Reading mutations in an antibody Fv against an XRE family regulator

The binder covers a patch of helices and loops on an XRE family transcriptional regulator from Sphingobacterium, where exposed hydrophobic and aromatic side chains lie among charged and polar ones. All structures and outcomes here are model predictions, untested by experiment.

Target: MNEKHDKKTDINLKKLEDALKNIKARFQSNEIKHMKEIATPSFYVNGLYKAMSMGYNTFITRFEHPEELTLKDILKLADISNTDADLIFKIAIENAKKEHEKYDISHLTEK

Starting Fv: VH: EVQLVESGGNLVQPGGSLRLSCEVSGFTLSEYSMSWVRQAPGQGLEWLSIIDTSGRIYYAESVKDRFTISRPDSKNTLYLQMNSLRAEDTGTYFCARSKNSITATFLVWGQGTTVTVSS VL: DIQMTQSPSSLSASVGDRVTITCQASQDDYVLLNWYQQKPGKAPKLLIYGDDNLQTGVSSKFSGSGSGTHFTLTISSLQPEDIATYYCQQFDSYPLSFGGGTKVEIK

Heavy and light chain residues carry the prefixes H: and L:, and target residues carry none. Numbering is sequential along each chain. At the start, CDR-H3 lies against K36, I60 and E64, while the light chain covers P41, Y44 to N46, and Y56. Each round is compared with the reference, the best design so far.

Round 1 tries H:S101→A, which ranks far worse. In the reference, this CDR-H3 serine rests against E64 and hydrogen-bonds to it through both backbone and side chain. Alanine yields no reliable pose, suggesting that the hydroxyl helps anchor the loop.

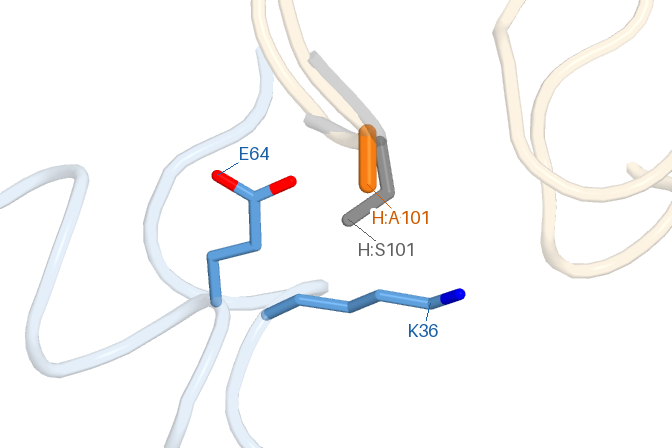
H:S101→A near K36 and E64, with the old side chain gray, the new one orange and target residues blue. Each close-up shows one of several predicted models, with close polar atoms joined by dashes; only those that persist from model to model count as bonds in the text.

In round 2, L:Y94→F ranks about the same and is not kept. Either ring sits against P41, so the hydroxyl of this CDR-L3 tyrosine appears dispensable.

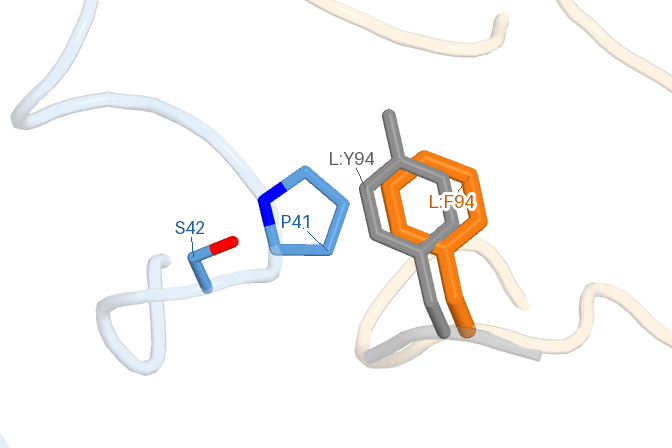
L:Y94→F beside P41 and S42.

Round 3, H:S101→R, ranks far worse. Arginine could in principle pair with E64, yet the model finds no dependable pose. The site probably suits a small hydrogen-bond donor better than a long cation, especially with K36 nearby.

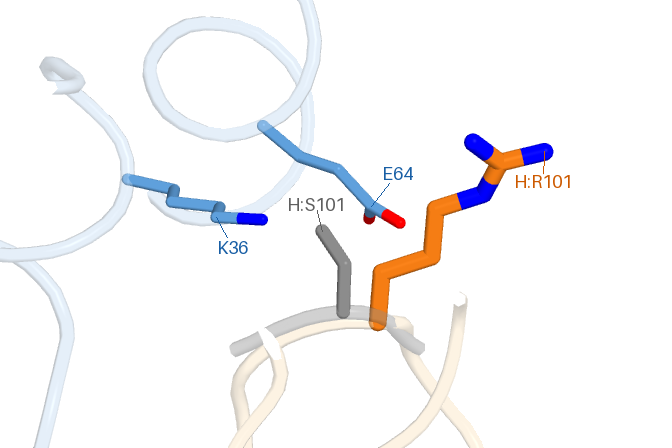
H:S101→R near K36 and E64.

With H:N100→D + L:Y30→D, round 4 ranks better and becomes the reference. H:100 only grazes I60 and E64 before and after. In CDR-L1, the tyrosine lay against D10 and N46, with a backbone hydrogen bond to N46; aspartate instead touches Y44 and hydrogen-bonds to it. A short acceptor may suit this polar edge, although neither mutation is tested alone.

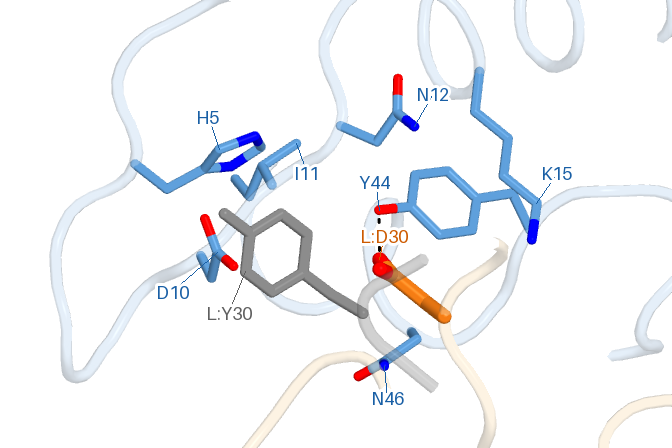
L:Y30→D among D10, N12, K15, Y44 and N46.

Round 5 adds H:S33→H, ranks better and is carried forward. Neither side chain at this CDR-H1 position makes lasting contact with the target, so contacts do not explain the gain.

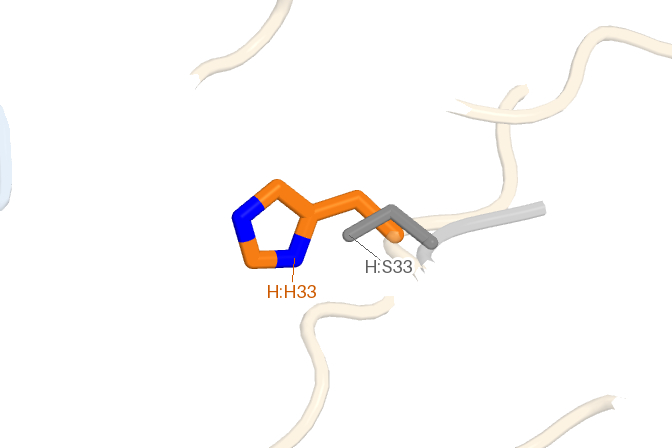
H:S33→H, with no target residue close enough to draw.

The pair in round 6, L:L32→I + L:G50→Q, ranks far worse. Isoleucine keeps leucine's contacts with V45 and Y56 but loses N46, and glutamine presses on Y56, which the CDR-L2 glycine only brushed. The pose shifts, and the backbone bond from H:S101 to E64 disappears. Either branching at L:32 or bulk at L:50 could be responsible.

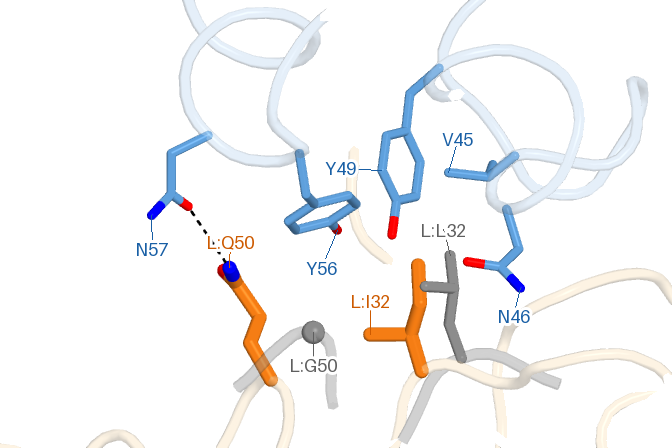
L:L32→I + L:G50→Q near V45, N46 and Y56.

For round 7, L:D51→P + L:S93→Y ranks worse. Both positions had little or no target contact; now proline meets Y56 and tyrosine reaches K15, F43 and Y44. Meanwhile L:Y49 leaves Y56 and L:D92 loses its salt bridge to K15, so the new contacts may come at the expense of existing ones.

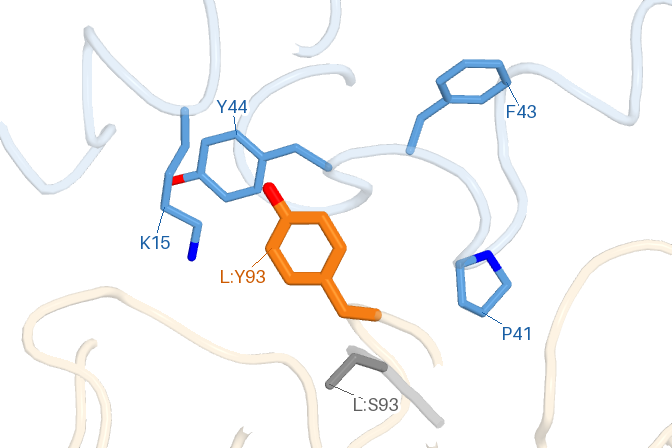
L:S93→Y near K15, P41, F43 and Y44.

Round 8 combines H:D100→Y + L:G50→P and ranks far worse. Tyrosine keeps the contact aspartate now makes with I60 and adds a hydrogen bond to N57, while proline lies against Y56. However, H:I102 loses A39 and F63. The paired mutations leave the cause open, but this is another setback involving a side chain at L:50.

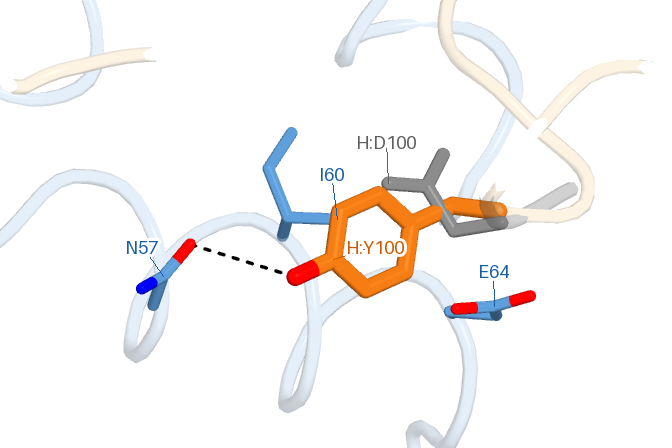
H:D100→Y near N57, I60 and E64.

L:D30→H, in round 9, ranks worse. The reference aspartate hydrogen-bonds to Y44 and N46. Histidine gives up Y44 and settles against D10 and N46, bonding through its backbone, much like the original tyrosine. This supports the idea that a small acceptor fits here better than a ring.

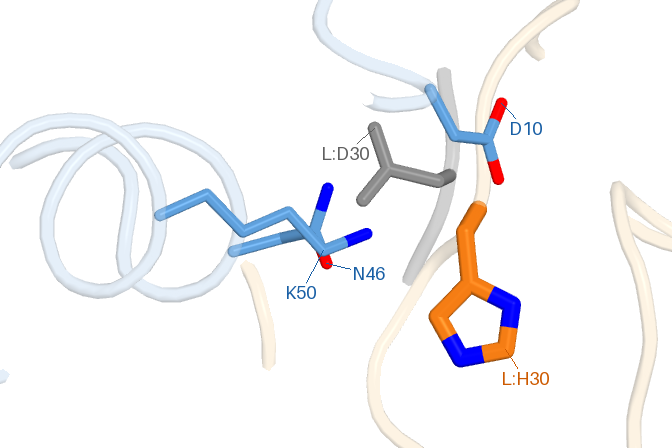
L:D30→H near D10, N46 and K50, with the old binder laid onto the new pose.

Round 10 introduces L:F91→P, which ranks better and becomes the reference. Phenylalanine lay against Y56, whereas proline merely skims P41. Next door, L:D92 loses its K15 salt bridge but gains contact with V45 and hydrogen bonds to the backbone of V45 and N46. Proline restricts backbone motion and may shape CDR-L3 to present that aspartate.

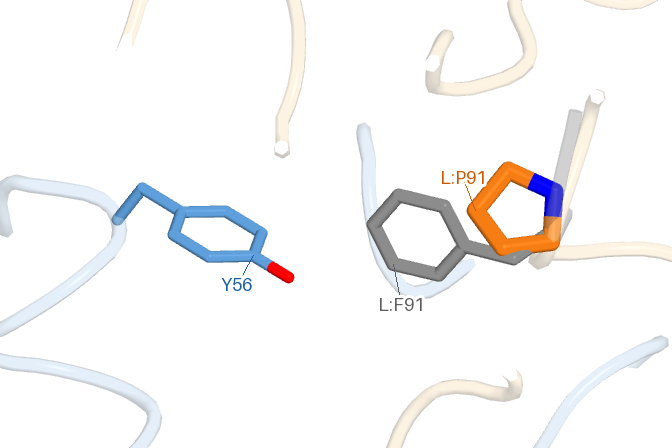
L:F91→P beside Y56.

In round 11, L:D29→S leaves the ranking essentially unchanged and is set aside. This CDR-L1 aspartate formed a salt bridge with K15 at the start, but by now it hardly reaches the lysine, and serine does no more. Its charge seems to matter little.

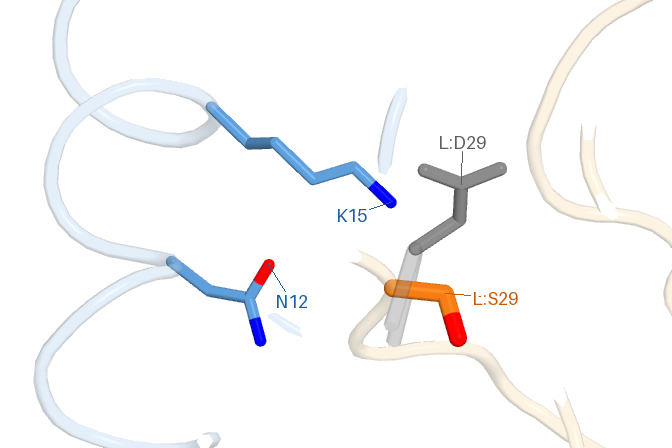
L:D29→S near N12 and K15.

Round 12, H:I102→L + H:T105→D, ranks worse. Leucine retains K36, A39, I60 and E64 but exchanges V45 for F63. Aspartate hydrogen-bonds to Y56, which threonine scarcely touched. Either the altered hydrophobic fit or the cost of taking a charge out of water could outweigh that bond.

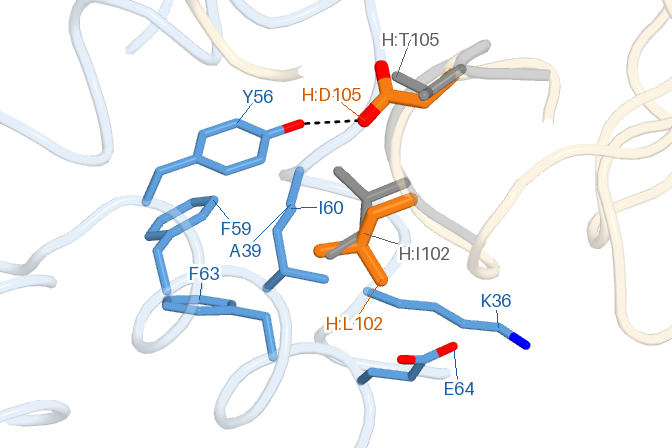
H:I102→L + H:T105→D among K36, A39, Y56, I60, F63 and E64.

The combination H:S101→G + L:L32→F ranks far worse in round 13. Glycine keeps the backbone bond to E64 but loses the side-chain bond and the contact with K36. Phenylalanine touches V45, N46 and Y56 as leucine did, while L:D92 lets go of V45. Losing the serine hydroxyl fits the earlier results, though the larger ring may also contribute.

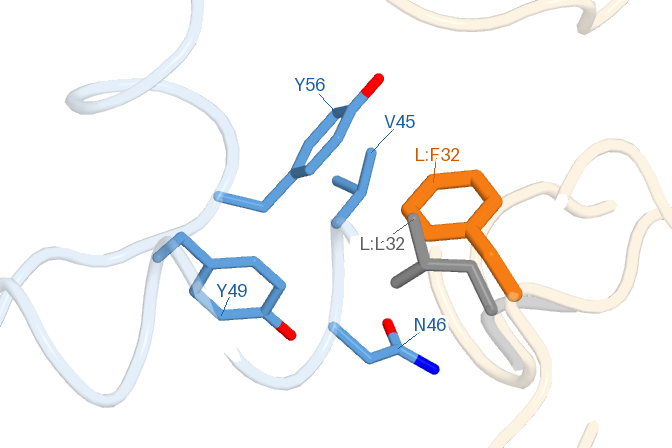
L:L32→F near V45, N46, Y49 and Y56.

Round 14 tests L:G50→L, and it ranks far worse. Leucine gains contact with Y56, but L:Y49 and L:N53 both lose their hydrogen bonds to N57. With glutamine and proline also appearing in poorer designs, this single mutation suggests that glycine leaves the room needed for a close approach to that helix.

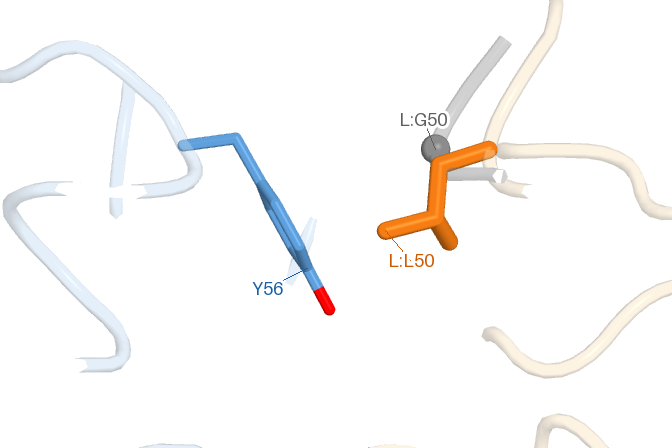
L:G50→L beside Y56.

With L:S93→Q, round 15 ranks about level, and the reference stays. Serine lightly touches P41 and S42, and glutamine is just as marginal near K15 and P41. The position appears to tolerate a longer polar side chain without profiting from it.

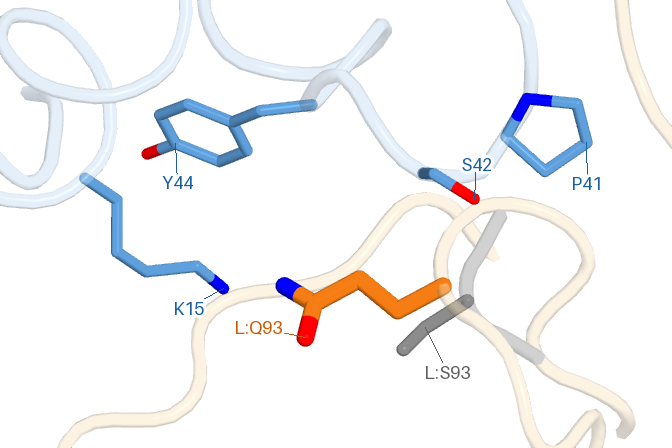
L:S93→Q near K15, P41, S42 and Y44.

In round 16, L:D92→W ranks far worse. Aspartate bonds to the backbone of V45 and N46, and its own backbone pairs with that of S42. Tryptophan replaces this network with packing against T40, P41, V45 and Y56. The pose moves, and L:D30 loses its bonds to Y44 and N46. Exposed backbone NH groups need acceptors, which an indole cannot supply, and that probably explains much of the loss.

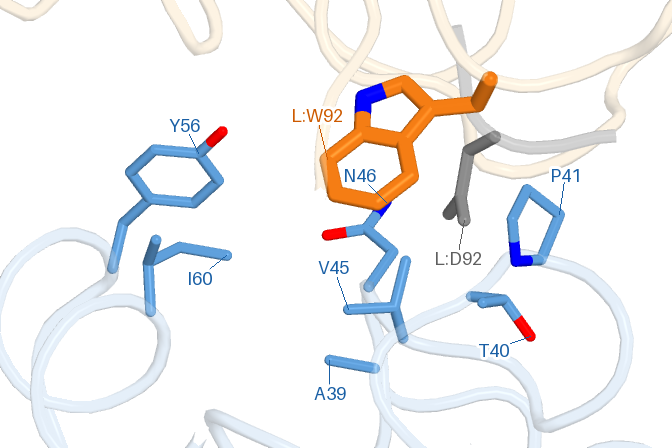
L:D92→W among T40, P41, V45, N46 and Y56.

The best design is the round 10 reference, carrying H:S33→H + H:N100→D + L:Y30→D + L:F91→P. It ranks far better than the start, and its interface is predicted with confidence.

Final Fv: VH: EVQLVESGGNLVQPGGSLRLSCEVSGFTLSEYHMSWVRQAPGQGLEWLSIIDTSGRIYYAESVKDRFTISRPDSKNTLYLQMNSLRAEDTGTYFCARSKDSITATFLVWGQGTTVTVSS VL: DIQMTQSPSSLSASVGDRVTITCQASQDDDVLLNWYQQKPGKAPKLLIYGDDNLQTGVSSKFSGSGSGTHFTLTISSLQPEDIATYYCQQPDSYPLSFGGGTKVEIK

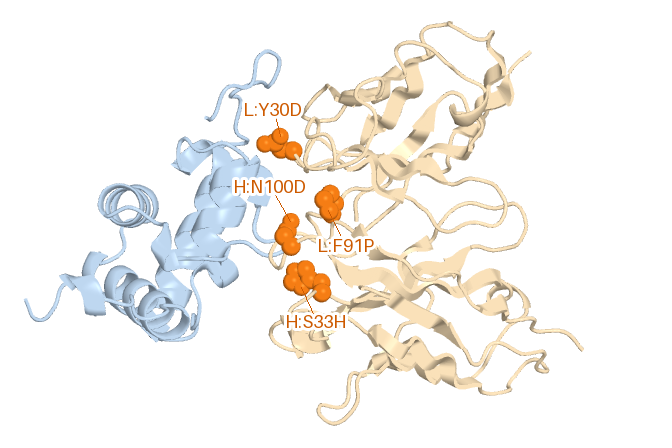
The final complex, with the target pale blue, the binder pale orange and side chains that differ from the start as orange spheres.

Against this target, the predictions favor small polar side chains at the anchoring sites: serine at H:101 for E64, aspartate at L:92 for the V45 and N46 backbone, and aspartate at L:30 for Y44 and N46. Hydrophobic contact comes from H:I102, reaching A39, V45 and I60, and from L:L32 against V45 and Y56, although both were varied only in pairs. Either aromatic ring tried at L:94 serves to cover P41.

The predictions also favor glycine at L:50, where L:Y49 and L:N53 can reach N57, along with proline at L:91 and histidine at H:33, which seem to act indirectly. They argue against removing the H:101 hydroxyl, putting rings at L:30 or L:92, and adding bulk toward Y56 at the cost of the surrounding hydrogen bonds.